# Designing a nanobody against a peptidase C39-like protein

The target was a peptidase C39-like domain-containing protein from Chloroflexota.

Target sequence: MEPGLGTQFSHIRKLERLKIAVTYRMCGALEELYTFLTAGWPCIASVQTQELPYWNGVNVYHAVVVVGMDATQVYLNDPELPAGPVPVSLRDFDLAWLAQDETYAVISN

Starting nanobody, numbered sequentially along the chain: QVQLQESGGGLVQAGGSLRLSCAASGNIVSLFIMGWYRQAPGKEREFVAAITRGGSIDYADSVKGRFTISRDNAKNTVYLQMNSLKPEDTAVYYCASVLEGYWGQGTQVTVSS

The two are predicted to dock like this:
């Protein structure tokens, strides 16, 4: 499972010891994210921030962590916020995510 | 609480330059996404420029190539260098912490034709 390595890199080796699988996709769908969320795995989504109202018009490439979703909202942990999660509408998230080709990554085991 | 204070506004001829400063109370300029917004009379406040913690920068299309946002973390200050000013740049300019919602009082920039 883990290769025998002479040197540990703090992040990479920690993930390998946890038997972590990485899923990387483009052209995703909200139901794919929901499936991972119900399995307990947050999703890292690439977004354009202009579509996220709490960014107040700033438009940069950014990554957010989708930590929850319900019938009307997506719940995001944004590394730029001191606290989270922040709710955004499904529509706003979908537009922000579409602007980055619905790209996401999931680390699972 | 965080206080933001803009300075450097004034009257300038079209084609001229101004440099706005935004001094923050406390060492927060390196911790927040800092931005500039402006509001002309009778119009809604609009985004001008922002700089993220990691140094990514965004400009409104109307100012791209003419304005430059920067920051000096040691001085806890954000700047907006405004070149090639046009009469339509006339507005009150506000410094803000984009995600936290702290706003300065604003500084008037008036560009004469």
């Amino acid at each position: 499972m883990e290769p025998g390595l002479g040197t540990q890199f703090s992040h990479i080796r920690k993930l390998e010891r946890l038997k972590i699988a990485v899923t990387y996709r483009m052209c995703g769908a909200l139901e794919e994210l929901y499936t991972f969320l119900t399995a307990g795995w947050p999703c890292i989504a690439s977004v354009q921030t202009q579509e996220l109202p709490y960014w107040n018009g700033v438009n940069v490439y950014h990554a957010v962590v989708v930590v929850g979703m319900d019938a009307t909202q997506v719940y995001l942990n944004d590394p730029e916020l001191p606290a989270g999660p922040v709710p955004v509408s499904l529509r706003d998230f979908d537009l922000a995510w579409l602007a980055q080709d619905e790209t996401y990554a999931v680390i699972s085991n | 609480q965080v206080q933001l204070q803009e300075s450097g506004g004034g009257l300038v001829q079209a084609g001229g330059s101004l440099r706005l400063s935004c001094a923050a109370s406390g060492n927060i300029v390196s911790l927040f996404i800092m931005g500039w917004y402006r509001q002309a009379p009778g119009k809604e406040r609009e985004f001008v420029a922002a700089i993220t913690r990691g140094g990514s920068i965004d400009y409104a299309d109307s100012v791209k190539g003419r304005f430059t946002i920067s920051r000096d973390n040691a001085k806890n200050t954000v700047y907006l260098q405004m070149n090639s000013l046009k009469p339509e740049d006339t507005a009150v300019y506000y410094c803000a912490s984009v995600l936290e919602g702290y706003w300065g009082q604003g500084t008037q920039v008036t560009v004469s034709s």

All structures, and all verdicts on binding, were computed rather than measured.

## 1. I33Y and V98K

With I33Y and V98K introduced, binding was predicted to weaken sharply. The binder's Ile33 (CDR1) and Val98 (CDR3) had both rested on target Trp55, with Ile33 also meeting Glu80, and Val98 meeting Val58 and hydrogen-bonding through its backbone to Asn56. The variant had no reliable pose. Added bulk or charge beside the tryptophan could each have been responsible.

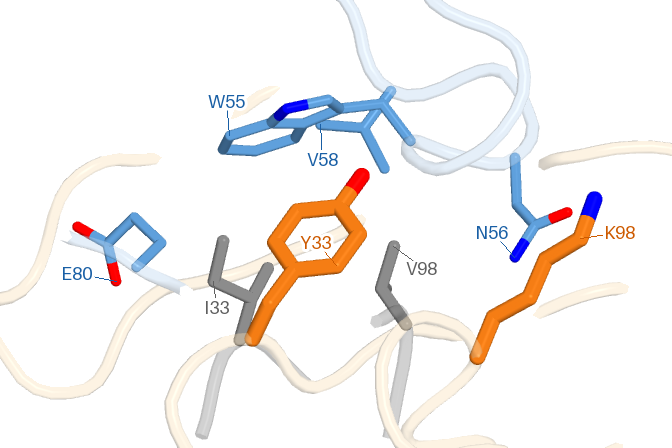
V98K and I33Y overlaid on the earlier pose near target Trp55, Asn56, Val58 and Glu80, with old side chains gray, new ones orange and target residues blue. Only one of the repeated predictions is pictured each time, with dashes for its possible hydrogen bonds; the description keeps to bonds found in a majority of the models.

## 2. S56K

The S56K form was predicted to perform on a par with the best design so far. In CDR2, Ser56 had only grazed target Val60, whereas lysine lay against it and hydrogen-bonded to the backbone of Tyr61. The cost of ordering a flexible side chain may have offset these contacts, and the mutation was not kept.

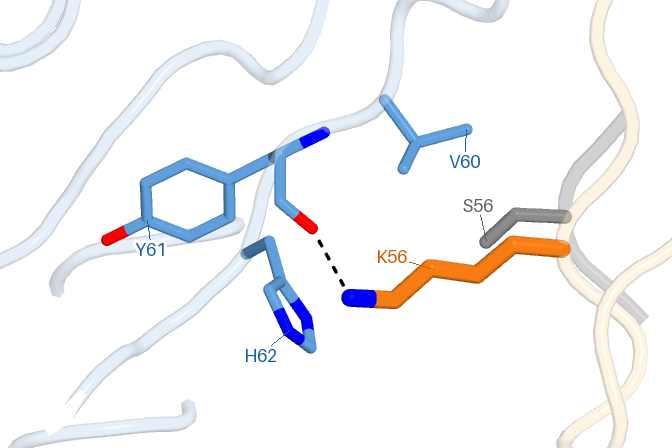
S56K beside target Val60, Tyr61 and His62.

## 3. T52L and D58Y

With T52L and D58Y in place, predicted binding fell. In CDR2, Thr52 had leaned on target Val60, while Asp58 had touched target Asn59 and hydrogen-bonded to its backbone. The variant could not be placed with confidence. Both mutations exchanged a small polar group for a larger, greasier one, and their effects could not be separated.

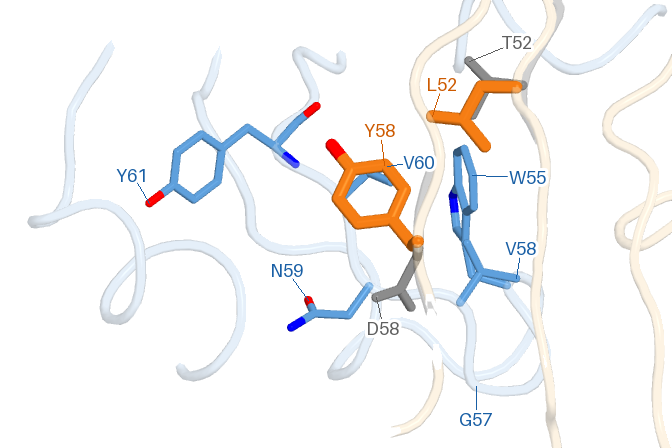
D58Y and T52L overlaid on the earlier pose, near target Trp55, Asn59 and Val60.

## 4. L99R

The L99R variant was computed to bind far worse than the best design so far. Leu99 in CDR3 had nestled among target Tyr54, Trp55, Glu80 and Leu81, and with arginine no dependable pose emerged. Despite the nearby glutamate, this patch probably needed a nonpolar partner for its rings and leucine.

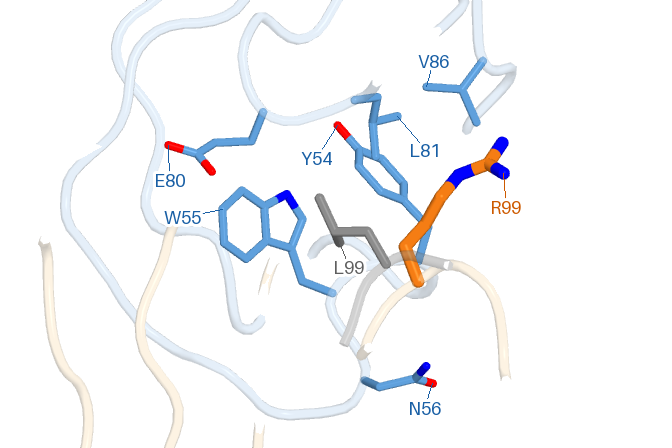
L99R with target Tyr54, Trp55, Glu80 and Leu81.

## 5. V98L and G101Y

V98L with G101Y left predicted affinity greatly diminished. Both lay in CDR3, where Val98 had met target Trp55 and Val58 and Gly101 had made no lasting contact. The binding geometry became uncertain. Leucine may have fitted poorly, or replacing the flexible glycine may have reshaped the loop.

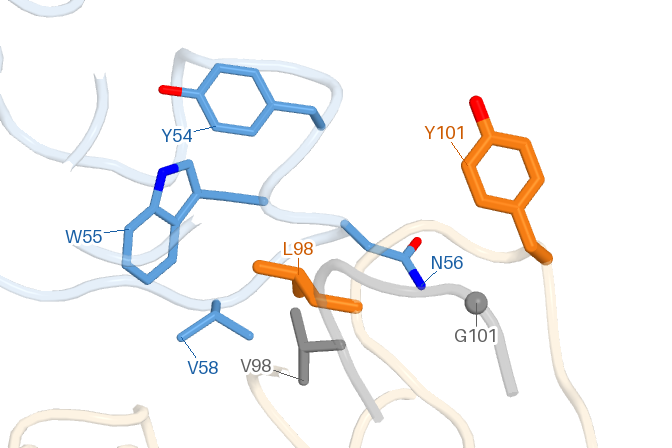
V98L and G101Y with target Tyr54, Trp55, Asn56 and Val58.

## 6. A50Y

As long as A50Y was included, the binder was expected to fall far short of the best design so far. The methyl group of Ala50 in CDR2 had sat against target Val58. Tyrosine yielded no credible pose, suggesting that there was no room for a ring.

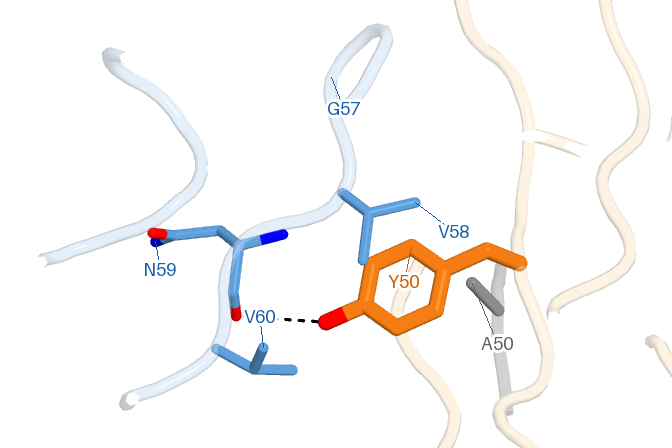
A50Y beside target Gly57, Val58, Asn59 and Val60.

## 7. S56G

With S56G introduced, binding was predicted to stay about the same. Glycine gave up serine's faint contact with target Val60. Since neither lengthening nor removing this side chain mattered much, binder position 56 appeared peripheral. Serine stayed.

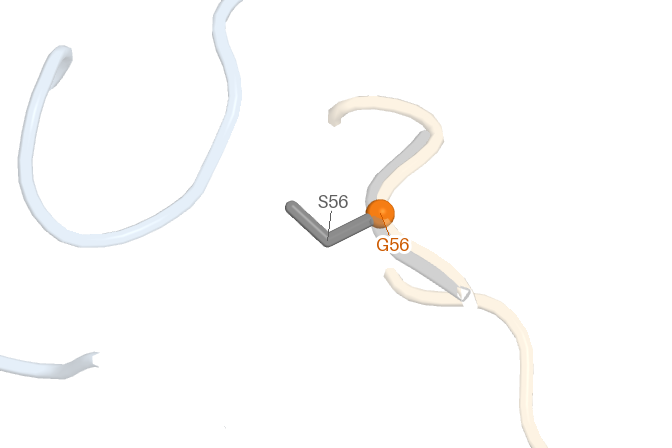
S56G with the old binder overlaid on the new pose and no target residue close enough to draw.

## 8. I33S and T52K

The form carrying I33S and T52K performed far worse in prediction than the best design so far. Ile33 had covered target Trp55 and Glu80, Thr52 had met Val60, and the variant found no convincing pose. Serine offered less nonpolar surface and lysine brought length and charge, so either could have done the damage.

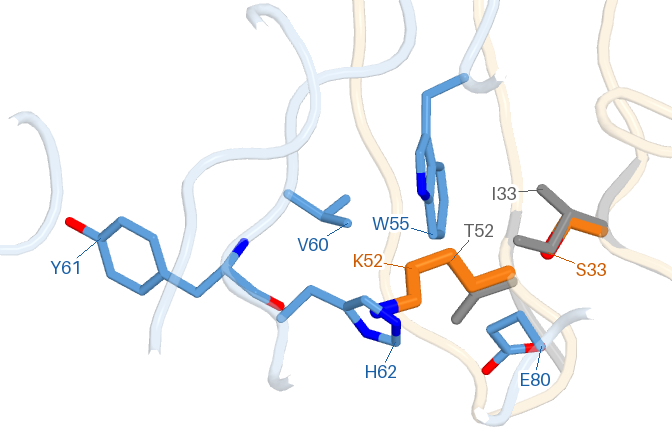
T52K and I33S overlaid on the earlier pose, near target Trp55, Val60 and Glu80.

## 9. I33V

With I33V in place, predicted binding rose, and this variant became the best design so far. Valine, one carbon smaller, kept the contacts with target Trp55 and Glu80. Elsewhere, binder Arg53 lost its salt bridge to Glu80, and Val98 its backbone hydrogen bond to target Asn56. The contacts therefore did not explain the gain, although a shorter side chain may have sat more comfortably.

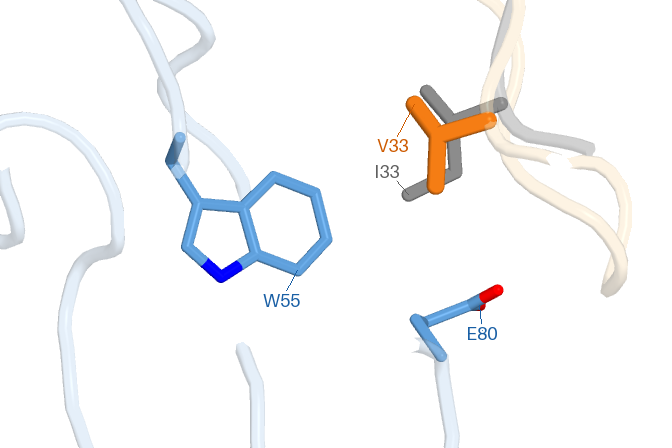
I33V against target Trp55 and Glu80.

## 10. G54N

The computed binding of the G54N variant was equivalent to that of the best design so far. Asparagine at this CDR2 position only brushed target Glu80, as glycine had. Its amide found no hydrogen-bonding partner on the target, and the mutation was dropped.

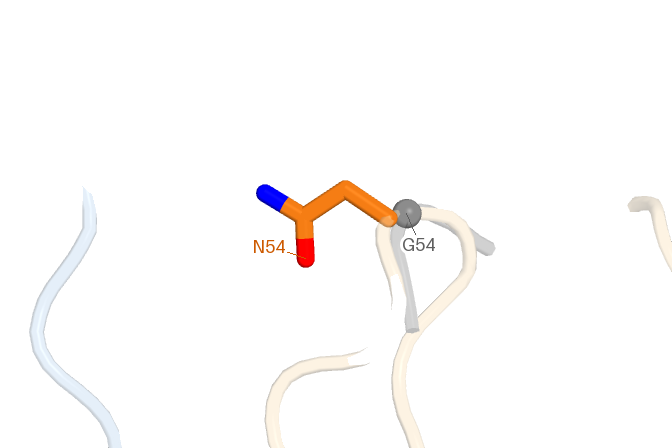
G54N, with no target residue close enough to draw.

## 11. V98I and L99K

Predicted affinity with V98I and L99K was greatly reduced. The two original residues had together covered target Tyr54, Trp55, Val58, Glu80 and Leu81, and the variant had no trustworthy pose. The earlier L99R result made the new positive charge the likelier cause, though this pair could not prove it.

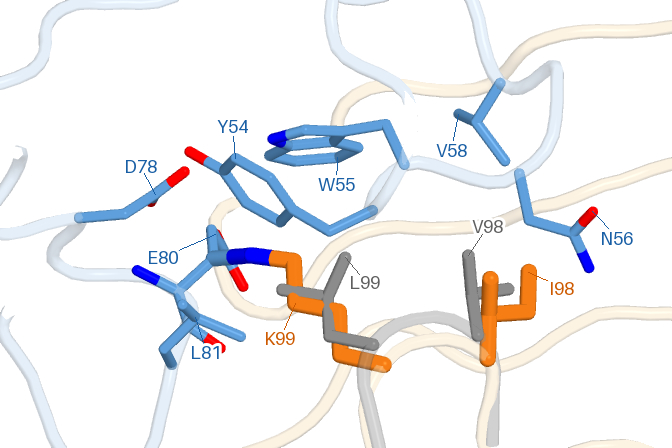
L99K and V98I with target Tyr54, Trp55, Val58, Glu80 and Leu81.

## 12. D58L

With D58L included, the binder was expected to underperform the best design so far by a wide margin. Leucine resembles aspartate in shape, but its side chain could not supply the hydrogen bond to the backbone of target Asn59. No reliable pose remained. Together with variant 3, this suggested that the polar contact mattered.

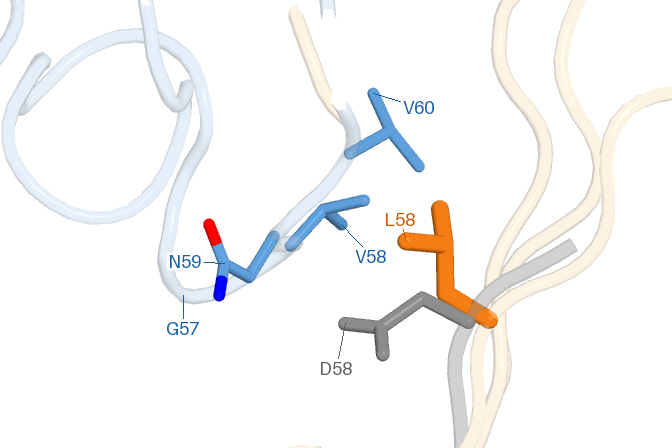
D58L overlaid on the earlier pose, near target Gly57, Val58, Asn59 and Val60.

## 13. G54S and V98I

When G54S and V98I were introduced, predicted binding hardly changed. Ser54, like glycine, only skimmed target Glu80, while Ile98 kept the contact with target Val58 but lost that with Trp55. Isoleucine thus seemed tolerable here, pointing further to lysine as the problem in variant 11. The pair was not carried forward.

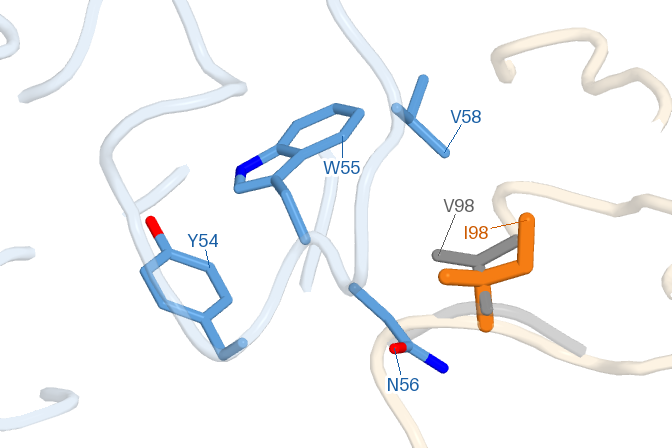
V98I with target Tyr54, Trp55, Asn56 and Val58.

## 14. V98L and L99I

The V98L and L99I form was modelled as binding far worse than the best design so far. Both residues remained hydrophobic, yet the CDR3 arrangement around target Trp55 gave way to an uncertain pose. Each mutation moved a side-chain branch point, so shape probably mattered as well as greasiness, at one position or both.

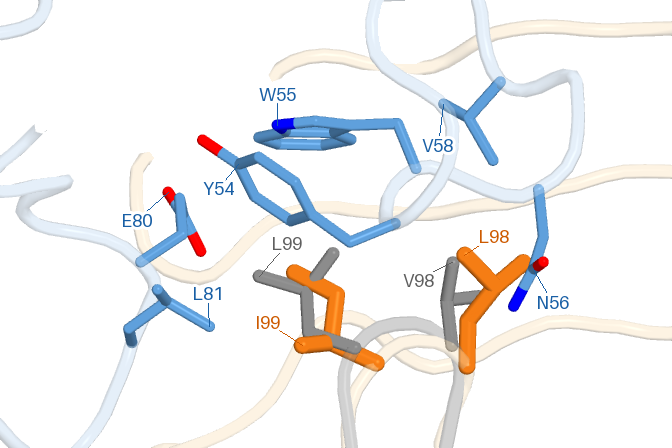
L99I and V98L with target Tyr54, Trp55, Val58 and Leu81.

## 15. V29I and G54S

With V29I and G54S in place, predicted binding rose, giving a new best design so far that also retained I33V. Position 29 in CDR1 made no stable target contact before or after. Where glycine had grazed target Glu80, Ser54 now hydrogen-bonded to it through both backbone and side chain. Binder Phe32 gained contacts with Glu80 and Pro82, and Thr52 with Glu80, while Arg53 stopped packing against it.

Serine had formed no such bonds in variant 13, so Ile29 may have helped indirectly by repositioning the loops. Neither mutation was tested alone.

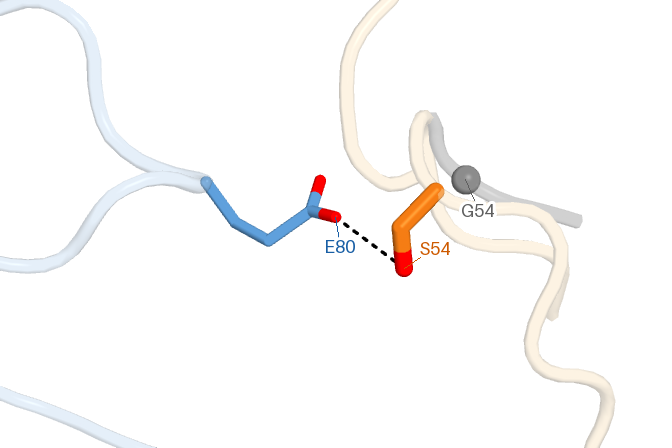
G54S beside target Glu80.

## 16. F32P

The F32P variant was computed to bind worse than the best design so far. Phe32 in CDR1 had spanned target Glu80 and Pro82, but proline reached only Glu80. Binder Val33 shifted from Glu80 to target Val58, and Thr52 lost Trp55 and Glu80. Arg53 regained its salt bridge to Glu80, which apparently could not make up for the lost aromatic packing or a stiffened loop.

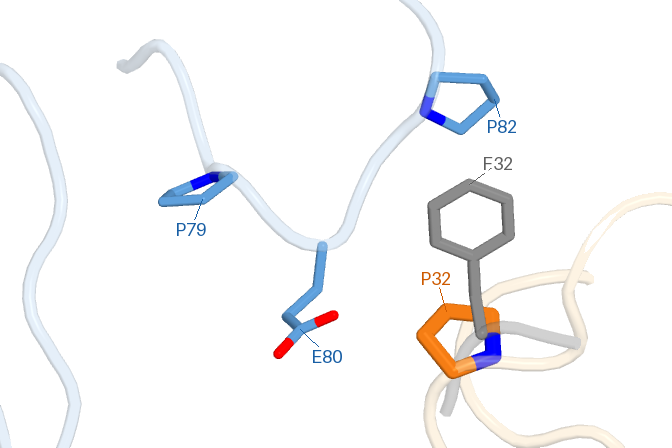
F32P with target Pro79, Glu80 and Pro82.

## 17. L99K

L99K left predicted affinity far below that of the best design so far. Leucine's contacts with target Tyr54, Trp55, Glu80 and Leu81 gave way to an unreliable pose. Lysine was thus damaging on its own, as arginine had been, probably because this largely nonpolar patch could not accommodate a charge.

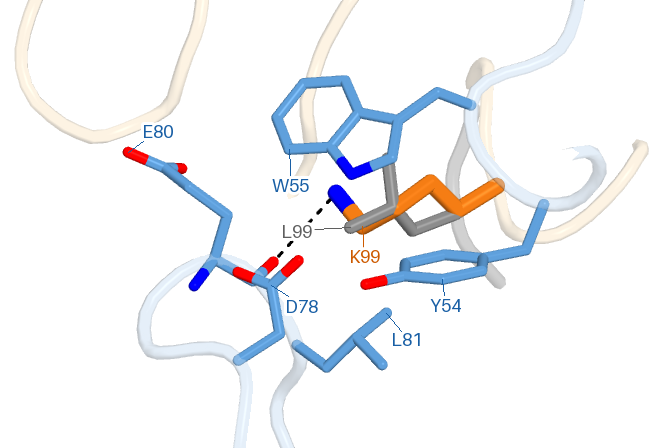
L99K with target Tyr54, Trp55, Asp78, Glu80 and Leu81.

## 18. F32L and L99K

As long as F32L and L99K were included, the binder was expected to trail far behind the best design so far. The mutations replaced the ring lying on target Glu80 and Pro82 and the leucine beside Tyr54 and Trp55, and no convincing pose was found. L99K alone had sufficed for such a loss, so little could be learned about Leu32.

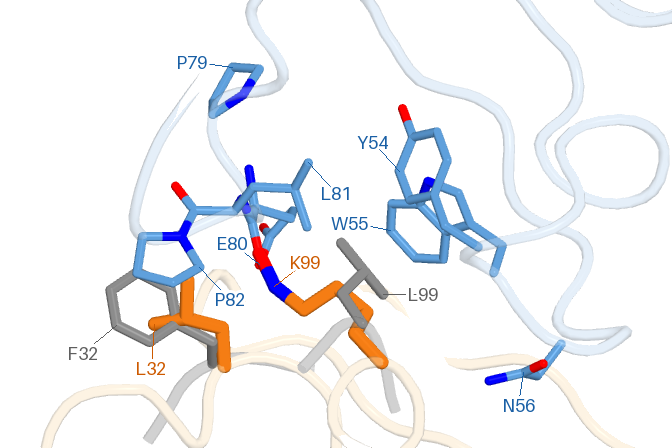
L99K and F32L with target Tyr54, Trp55, Glu80, Leu81 and Pro82.

## 19. V33I

With V33I introduced, binding was predicted to weaken sharply. Valine had fitted against target Trp55 and Glu80, and restoring isoleucine left no dependable pose. This agreed with variant 9. Isoleucine had been workable in the starting design, so the rearranged contacts around Glu80 may have left less room for its extra carbon.

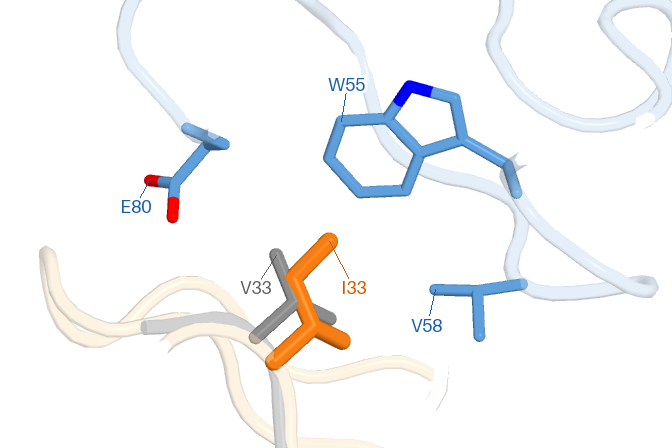
V33I with target Trp55, Val58 and Glu80.

## What the predictions favor against this target

The best design overall was variant 15, carrying V29I, I33V and G54S. It was predicted to bind far better than the starting nanobody, with moderate confidence in the modelled interface.

Final sequence: QVQLQESGGGLVQAGGSLRLSCAASGNIISLFVMGWYRQAPGKEREFVAAITRSGSIDYADSVKGRFTISRDNAKNTVYLQMNSLKPEDTAVYYCASVLEGYWGQGTQVTVSS

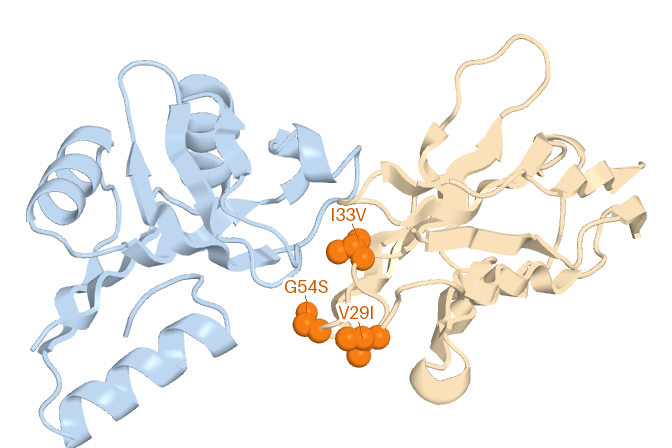
The final complex, with the target pale blue, the binder pale orange and the side chains that differ from the start as orange spheres.

The predictions favored closely fitting nonpolar side chains around target Tyr54, Trp55, Val58 and Leu81: leucine at binder position 99, valine at 33, valine or perhaps isoleucine at 98, and a small alanine at 50. The framework completed this face, with Phe47 on target Val58 and Tyr37 hydrogen-bonded to the backbone of target Asn56.

Around target Glu80, the favored design combined packing from Phe32 and Thr52 with hydrogen bonds from Ser54 and the Arg53 backbone, in a binder that also carried Ile29. A salt bridge did not appear necessary. The backbone of target Asn59 favored a polar partner, Asp58, while binder position 56 was permissive.

The predictions argued against positive charge at binder position 99, a bulky ring at 50, leucine at 58, proline at 32, and enlarging Val33 by even one carbon.